Worked problems in nanobody design: binding a bacterial N-acetyltransferase

The target is an N-acetyltransferase from a Chloroflexota bacterium, and the sequence shown may be only one domain of it. The binder is a nanobody, a single antibody domain that reaches its target mainly through three loops, CDR1 to CDR3. Everything here, structures and binding effects alike, is computed; nothing has been measured.

Target sequence: MNDTPGEGPRIVDAPDAGRYEARLDGQLVGFSEYRLRQDRIIFVHTVVLPEFEGRGFGSRLAAGALDDARARGLSVVPRCPFIAAYIRGHPAYADLVSGSAGEGPAQPAVD
Starting nanobody: EVQLVESGGGVVQPGGSLRLSCVASRIDVEDLVIAWYRQTPGNQRDWLATILTGGETYYADSVKGRFTVSRDNAKNTVYLQMNSLRPEDTALYYCRDLYYGYWGQGTLVTVSS

The predicted pose of the binder on its target:
């Protein structure tokens, strides 16, 4: 059975690797690394694999990860500059935030 | 901040091999996602290969089967093994850290018939 994942990559939690993954037909296209605490999730790095850059997959990854964090009752610490910027552009997620919006030098090439 | 230095470039005949090195400093290379790129004059940098922190690797179609990326954590180094080199592989080769976006200075590879 060929699985058609709707409008783009499927966003899944990979707790053994400590990250959300974006996958297109089973192939990893990007991931957002996190550190999980009892009541919060800290997003650290977001990478879209270079082969898949420029297709909006970073934004889909951010939305999927934040939707999942909300469903799990976690607050969000967006130390990852990409996630922080995504939340600023999508204020519906602002209620999740607890802590600093970003960290260190930004990596602007994600999406 | 991460610093990356490429080395191992040189002149090689078609069909030959070279191994490039990307040495990281100020952070353990096993904690980085490293990608290799190349650039010819007047063109954008083309992506070649990526190695993730867990060791998974990905390759551009143009180099798949000829190039291999690997990592030696003890030497804090990522390698690009280039086999079956062709004149079109002549370029300035860069490593890049995908977490913070830092580039090395590049190492030149010339494949001369």
């Amino acid at each position: 059975m060929n699985d058609t994942p709707g409008e783009g990559p499927r966003i899944v939690d990979a707790p053994d690797a400590g990250r959300y993954e974006a996958r297109l037909d089973g192939q990893l296209v990007g991931f957002s690394e996190y550190r999980l605490r009892q009541d919060r999730i800290i997003f650290v790095h977001t990478v879209v694999l270079p082969e898949f850059e420029g297709r909006g997959f970073g934004s889909r990854l951010a939305a999927g990860a934040l939707d999942d964090a909300r469903a799990r009752g976690l607050s969000v610490v967006p130390r990852c500059p990409f996630i922080a910027a995504y939340i600023r552009g999508h204020p519906a997620y602002a209620d999740l935030v607890s802590g600093s919006a970003g960290e260190g030098p930004a990596q602007p090439a994600v999406d | 901040e991460v610093q990356l230095v490429e080395s191992g470039g040189g002149v090689v005949q078609p069909g030959g091999s070279l191994r490039l090195s990307c040495v990281a400093s100020r952070i353990d290379v096993e904690d980085l996602v490293i990608a290799w790129y190349r650039q010819t004059p007047g063109n954008q940098r083309d992506w070649l290969a990526t190695i993730l922190t867990g060791g998974e690797t990905y390759y551009a179609d143009s180099v798949k089967g000829r190039f291999t990326v690997s990592r030696d954590n003890a030497k804090n180094t990522v390698y690009l093994q280039m086999n079956s080199l062709r004149p079109e592989d002549t370029a300035l080769y860069y490593c890049r850290d995908l977490y913070y976006g830092y580039w090395g200075q590049g190492t030149l590879v010339t494949v001369s018939s």

Residues are numbered sequentially along each chain, not by an antibody scheme. The site on the target combines strand residues (Arg19, Gln27, Leu28, Phe31, Glu33, His45, Thr46, Val47) with a loop running from Leu49 to Glu53. It is a mixed surface: greasy patches at Phe31, Val47, Leu49 and Pro50, acids at Glu33, Glu51 and Glu53, and a base at Arg19. The starting nanobody is the first parent sequence. Each mutant is compared with the current parent, and replaces it only if predicted to bind better.

1. Problem: How is predicted binding affected by p.Leu52Gly/p.Arg96Trp/p.Tyr99Glu/p.Gly101Ser? Solution: Negatively, and by a large margin; the parent sequence stays. In the parent, Leu52 in CDR2 rests on target Phe31. In CDR3, Tyr99 hydrogen-bonds to target Glu33 and touches His45 and Val47, Arg96 lightly meets Glu53, and Gly101 has no steady contact. The mutant gets no trustworthy placement, so its new contacts are unknown. One likely factor is that Glu99 would bring a negative charge towards Glu33, but four mutations arrive together and the blame can't be divided.

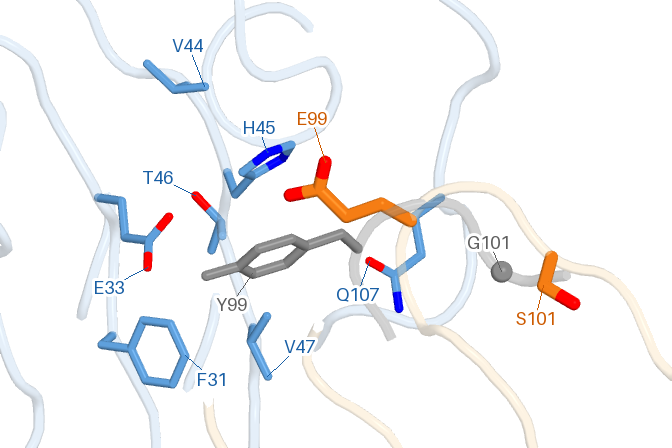
The mutations p.Tyr99Glu and p.Gly101Ser laid onto the parent's pose, with old side chains gray, new ones orange and target residues, including Glu33, His45 and Val47, blue. Only one of the repeated predictions is pictured each time, with dashes for its possible hydrogen bonds; the description keeps to bonds found in a majority of the models.

2. Problem: Give a verdict on p.Tyr99Ser: is predicted binding tighter, looser, or the same? Solution: Looser, and far looser, in the prediction; the parent sequence stays. This mutation stands alone, so the loss belongs to position 99 in CDR3. Tyrosine there offers both a hydrogen bond to target Glu33 and a broad ring against Glu33, His45 and Val47. Serine keeps a hydroxyl but is much smaller, which probably leaves too little surface to hold the site. The model offers no reliable pose for the mutant.

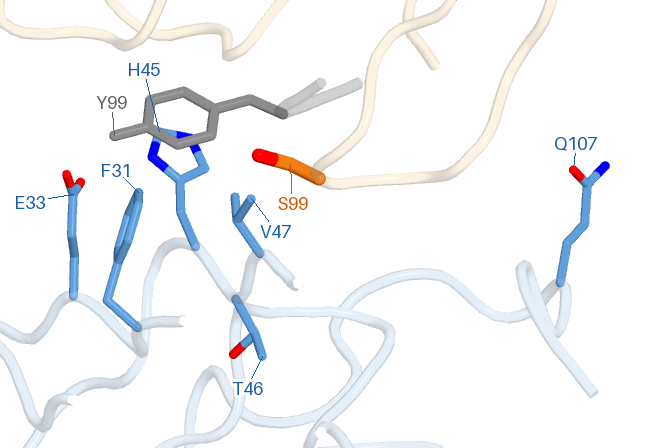
The mutation p.Tyr99Ser, shown with target residues Glu33, His45 and Val47 among others.

3. Problem: Quick sanity check on p.Tyr58Asn/p.Tyr99Phe: predicted gain, loss, or wash? Solution: Loss, a plain one, on the computed ranking; the parent sequence stays. Phe99 still lies against target His45 and Val47 and adds Phe31 and Thr46, but the hydrogen bond to Glu33 is gone. In CDR2, Tyr58 touches target Leu49, while Asn58 finds no steady partner. Tyr100 even gains a hydrogen bond to His45. Phenylalanine has no hydroxyl, so an unanswered Glu33 may be part of the cost, though the change at 58 could share it.

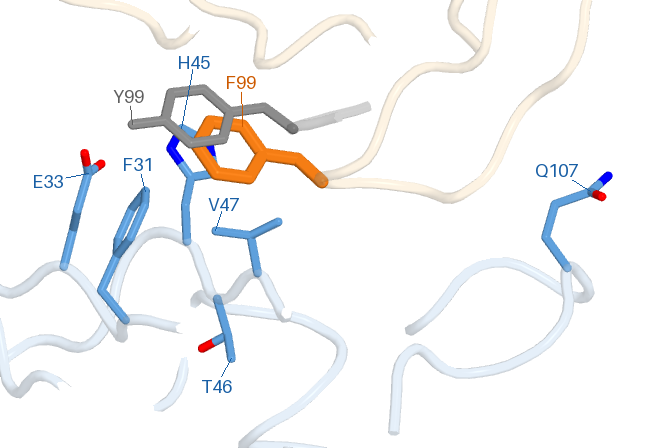
The mutation p.Tyr99Phe beside target residues Phe31, Glu33, His45, Thr46 and Val47.

4. Problem: Is the p.Tyr100Glu/p.Gly101Lys variant worth synthesizing if my goal is better predicted binding? Solution: No, it probably binds far worse; the parent sequence stays. Both positions are in CDR3. Tyr100 lies against target His45 in the parent, and Gly101 has no steady contact. No dependable pose emerges for the mutant. Glutamate has no aromatic ring to lay against His45, a plausible reason for the loss, but Lys101 comes along with it and neither mutation is tested alone.

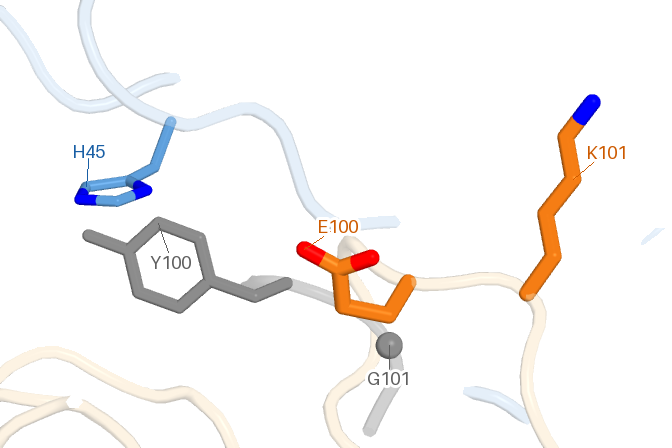
The mutations p.Tyr100Glu and p.Gly101Lys near target residue His45.

5. Problem: Is predicted binding gained or reduced with p.Gly55Asp/p.Tyr58Arg/p.Tyr99Arg/p.Gly101Lys? Solution: Gained, the model predicts, and this mutant becomes the parent sequence. Arg58 replaces a contact with target Leu49 by a salt bridge to Glu51 and a hydrogen bond to the backbone of Leu28. Arg99 forms a salt bridge with Glu33, still touches His45, and hydrogen-bonds to it through its own backbone, despite sitting close to the like charge of Arg19. Lys101 reaches the backbone of Thr46, while Asp55 touches nothing steadily. The pose shifts, and Leu52 leaves Phe31. Positive side chains meeting target acids probably help, but the gain belongs to the set.

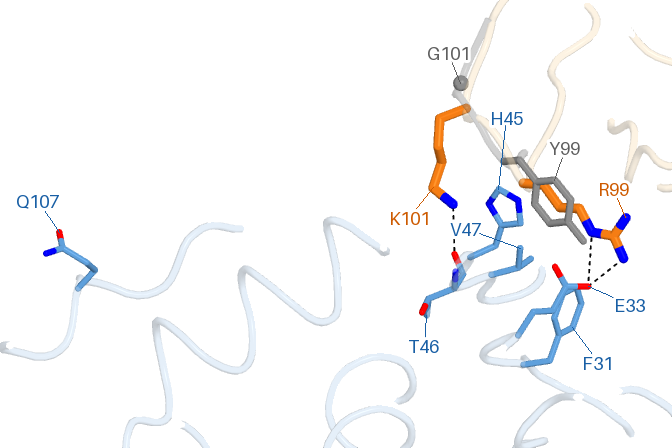
The mutations p.Tyr99Arg and p.Gly101Lys, with target residues Glu33, His45 and Thr46 among those drawn.

6. Problem: What happens to predicted binding of the target when the binder carries p.Val33Thr/p.Ala35Gly/p.Leu52Trp/p.Arg58Pro? Solution: It probably deteriorates, and severely; the parent sequence stays. Val33 and Ala35 in CDR1 make only light contact with target Phe31 and Pro50, and Leu52 now just grazes Leu49. Arg58 is the busiest of the four, bonded to Glu51 and to the backbone of Leu28. Proline carries no charge and can't replace that salt bridge, which may matter most. With no credible pose and four changes at once, this remains a guess.

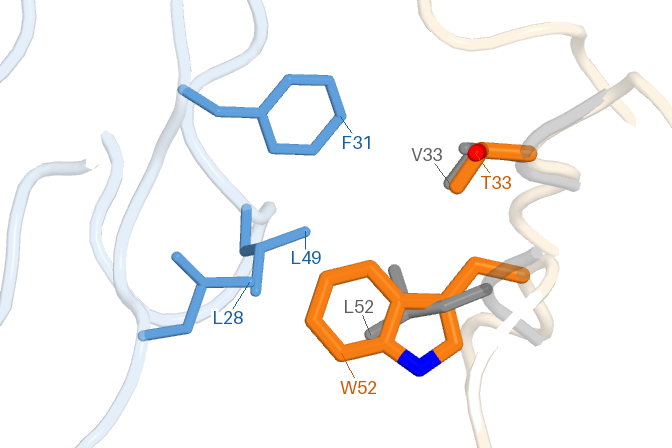
The mutations p.Leu52Trp and p.Val33Thr laid onto the parent's pose, with target residues Leu28, Phe31 and Leu49.

7. Problem: How is predicted binding affected by p.Ala35Tyr/p.Arg58Ile/p.Leu98Met/p.Arg99His? Solution: Negatively, with a large drop; the parent sequence stays. Arg58 and Arg99 hold target Glu51 and Glu33 through salt bridges, Leu98 in CDR3 sits against Val47 and Pro50, and Ala35 lightly meets Pro50. Isoleucine is uncharged, so the salt bridge to Glu51 must go, a likely contribution. How the mutant would sit is unclear, and the four effects can't be separated.

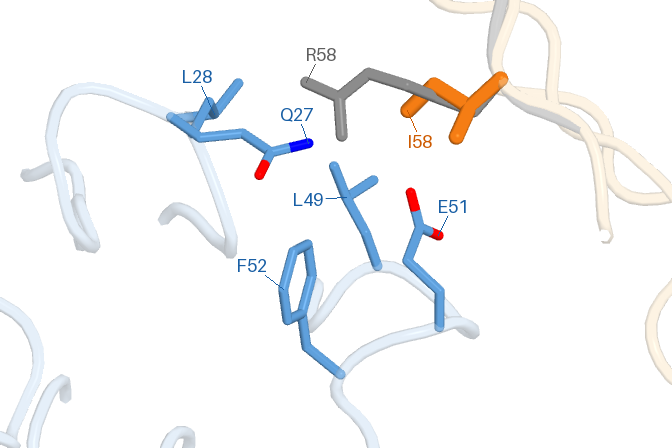
The mutation p.Arg58Ile laid onto the parent's pose, with target residues Leu28, Leu49 and Glu51 among those drawn.

8. Problem: Give a verdict on p.Thr50Ser: is predicted binding tighter, looser, or the same? Solution: Same, as far as the prediction can tell; the parent sequence stays. Position 50, in CDR2, lies at the edge of the contact, where threonine makes only a slight touch on target Pro50 and serine does likewise. The two side chains are both small and both carry a hydroxyl, so little change is a reasonable result.

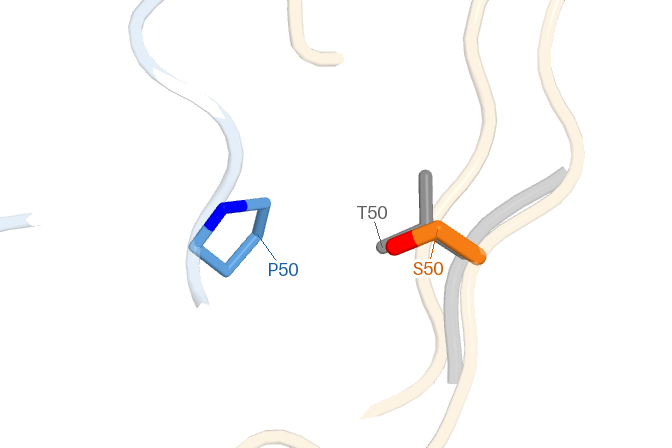
The mutation p.Thr50Ser near target residue Pro50.

9. Problem: Quick sanity check on p.Leu52Tyr/p.Leu98Val: predicted gain, loss, or wash? Solution: Loss, and a large one by prediction; the parent sequence stays. Leu98 lies against target Val47 and Pro50, whereas Leu52 has only a faint contact with Leu49. Valine is shorter than leucine and may cover that greasy spot less well. Tyr52 is a sizeable change too, and without a reliable pose the two can't be told apart.

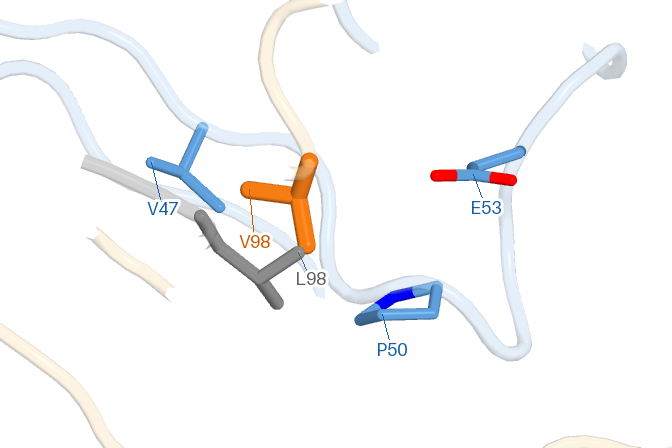
The mutation p.Leu98Val with target residues Val47, Pro50 and Glu53.

10. Problem: Is the p.Ile34Leu/p.Leu52Ile variant worth synthesizing if my goal is better predicted binding? Solution: Yes, likely worth it: predicted binding improves, and this mutant becomes the parent sequence. In CDR2, Ile52 settles firmly against target Leu49, where Leu52 made only slight contact. At position 34 in CDR1, neither isoleucine nor leucine steadily touches the target. Arg99 loses its backbone hydrogen bond to His45, yet the overall result is still better. Closer greasy contact at Leu49 is the likeliest visible reason, though Leu34 may contribute.

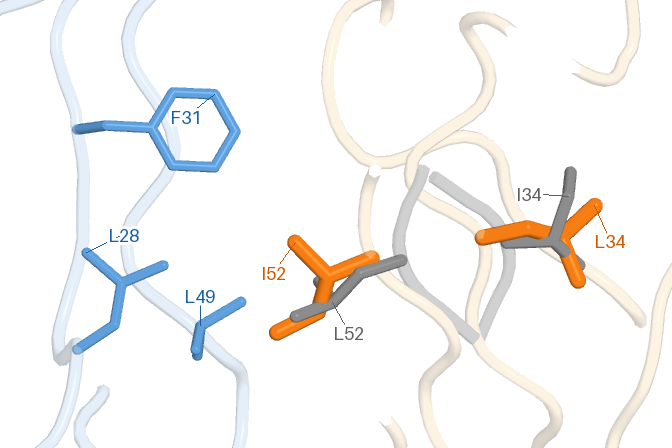
The mutations p.Leu52Ile and p.Ile34Leu with target residues Leu28, Phe31 and Leu49.

11. Problem: Is predicted binding gained or reduced with p.Ala35Met? Solution: Reduced, and heavily, in the model's estimate; the parent sequence stays. The mutation stands alone, so position 35 in CDR1 is answerable for the loss. Alanine makes only a light contact with target Pro50, so little binding surface is at stake directly. Methionine is much larger, and the likeliest problem is a lack of room for it. The mutant has no pose firm enough to confirm this.

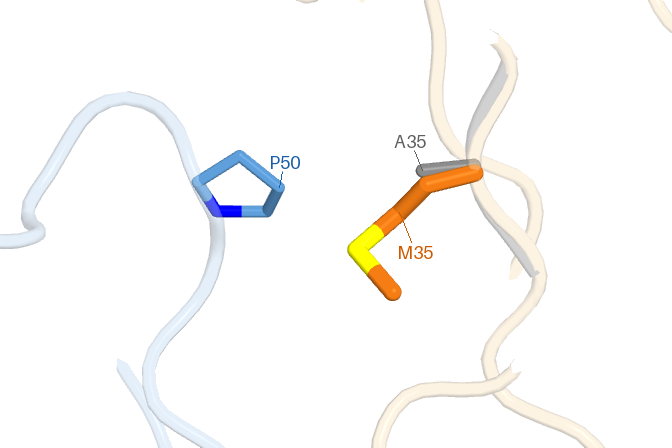
The mutation p.Ala35Met laid onto the parent's pose, with target residue Pro50.

12. Problem: What happens to predicted binding of the target when the binder carries p.Ile52Glu? Solution: It probably deteriorates, and by a lot; the parent sequence stays. Ile52 rests on target Leu49. Glu52 gives that up for faint touches on Arg19, Leu28 and Phe31, and Arg58 loses its hydrogen bond to the backbone of Leu28. A charged side chain probably suits this greasy neighborhood poorly, and the nearby Arg19 doesn't seem to make up for it. As this is a single mutation, the loss belongs to position 52.

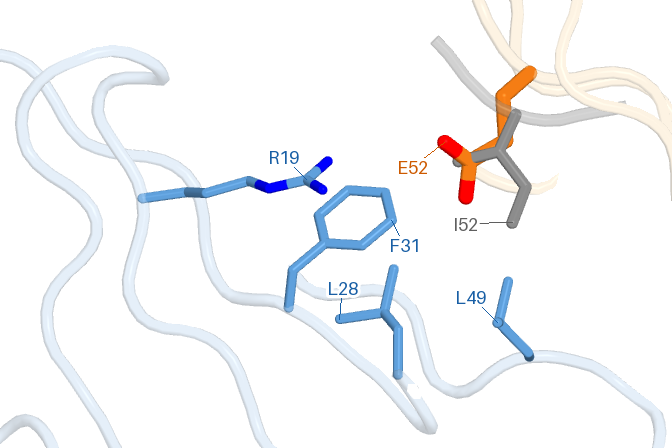
The mutation p.Ile52Glu with target residues Arg19, Leu28, Phe31 and Leu49.

13. Problem: How is predicted binding affected by p.Arg58Pro/p.Leu98Ile? Solution: Negatively, with a large drop; the parent sequence stays. Arg58 lies along target Glu51, pairs with its charge, and bonds to the backbone of Leu28. Leu98 covers Val47 and Pro50. Proline can't form the salt bridge, which probably hurts. Isoleucine is as greasy as leucine but differently shaped, and its share is unknown because the mutant's pose can't be trusted.

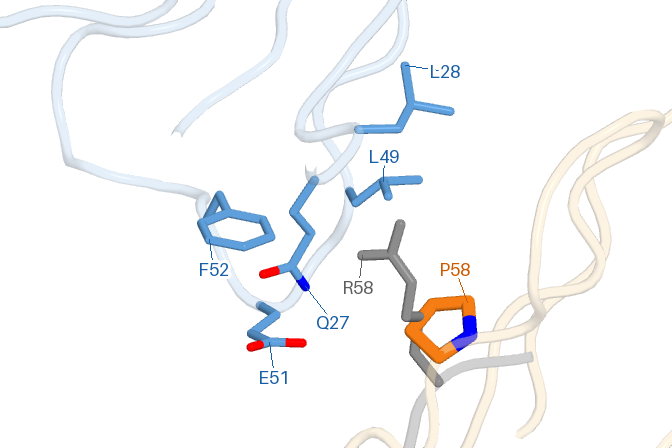
The mutation p.Arg58Pro with target residues Gln27, Leu28, Leu49, Glu51 and Phe52.

14. Problem: Give a verdict on p.Val33Ile/p.Ile52Thr/p.Arg99Trp/p.Tyr100Trp: is predicted binding tighter, looser, or the same? Solution: Looser, by a wide predicted margin; the parent sequence stays. All four parent residues touch the target: Val33 on Phe31, Ile52 on Leu49, Arg99 on Glu33 and His45, and Tyr100 on His45. Tryptophan at 99 is uncharged and can't keep the salt bridge to Glu33, a probable part of the loss. The other three changes may add to it, and no clear pose shows how.

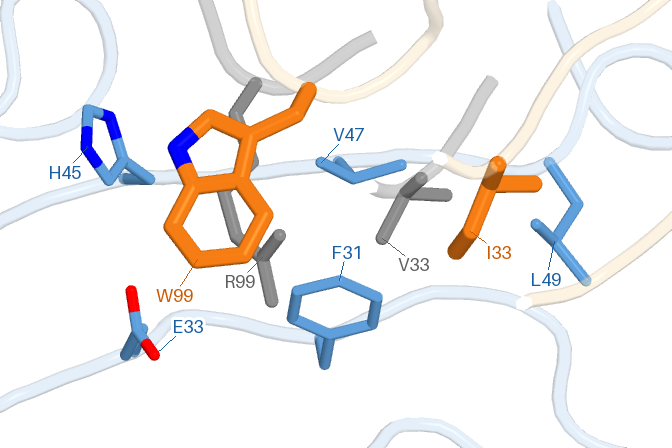
The mutations p.Arg99Trp and p.Val33Ile with target residues including Phe31, Glu33, His45 and Leu49.

15. Problem: Quick sanity check on p.Gly54Asp: predicted gain, loss, or wash? Solution: Wash; predicted binding is about the same, and the parent sequence stays. Position 54 is in CDR2, but neither glycine nor aspartate makes steady contact with the target. The added negative charge seems to have no close partner, which fits the flat result.

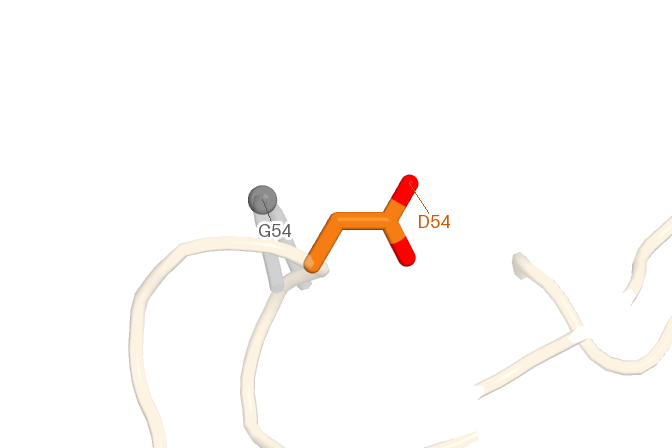
The mutation p.Gly54Asp, with the old binder laid onto the new pose and no target residue close enough to draw.

16. Problem: Is the p.Glu30Asp variant worth synthesizing if my goal is better predicted binding? Solution: Yes, likely worth it: predicted binding improves, and this mutant becomes the parent sequence. Position 30 is in CDR1, and neither glutamate nor the shorter aspartate steadily touches the target. The charge is unchanged too. The contacts therefore don't explain the gain, and it is best treated with caution.

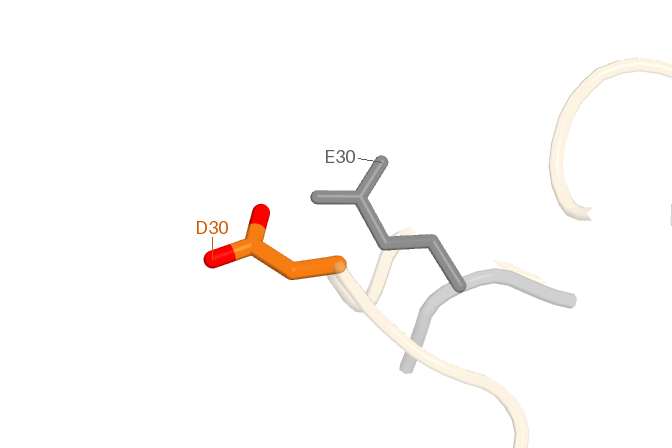
The mutation p.Glu30Asp, with the old binder laid onto the new pose and no target residue close enough to draw.

That last mutant is the best design overall, predicted to bind far better than the starting nanobody.

Final nanobody: EVQLVESGGGVVQPGGSLRLSCVASRIDVDDLVLAWYRQTPGNQRDWLATIITGDETRYADSVKGRFTVSRDNAKNTVYLQMNSLRPEDTALYYCRDLRYKYWGQGTLVTVSS

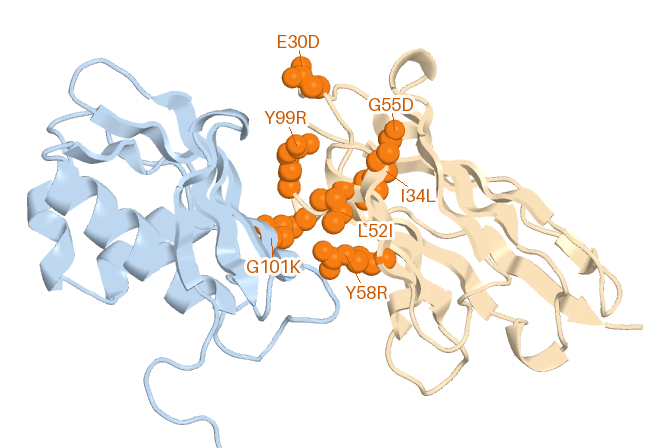
The whole final complex, with the target pale blue, the nanobody pale orange, and side chains that differ from the start as orange spheres.

What does this target want from a binder? The predictions favor positive charge facing its acids. Arg58 pairs with target Glu51, Arg99 with Glu33, and Arg96 with Glu53. At 99, serine alone fails badly, and every mutant carrying phenylalanine, glutamate, histidine or tryptophan there also does worse, though always alongside other changes. At 58, mutants with asparagine, proline or isoleucine lose too, again in company.

The greasy parts want snug, uncharged side chains. Ile52 against Leu49 is the favored choice, and glutamate there is clearly costly in the predictions. Leu98 covers Val47 and Pro50, and mutants with valine, methionine or isoleucine in its place all fall, but never as single changes. Val33 on Phe31 and framework residues Tyr37 and Trp47 around Pro50 complete this surface. Position 35 favors a small alanine, and methionine alone is heavily penalized.

Tyr100 is best left facing His45, since both mutants that replace it do far worse, although neither isolates it. Lys101 bonds to the backbone of Thr46 in the final design, but it also appears in a losing mutant, so it isn't enough by itself. Thr53 adds a hydrogen bond to Arg19. Positions 50 and 54 tolerate the changes tried, while the benefit at position 30 remains unexplained. In short, the predictions favor keeping the arginines on the acids and the compact greasy residues on the loop, and avoiding negative charge at position 52 or extra bulk at position 35.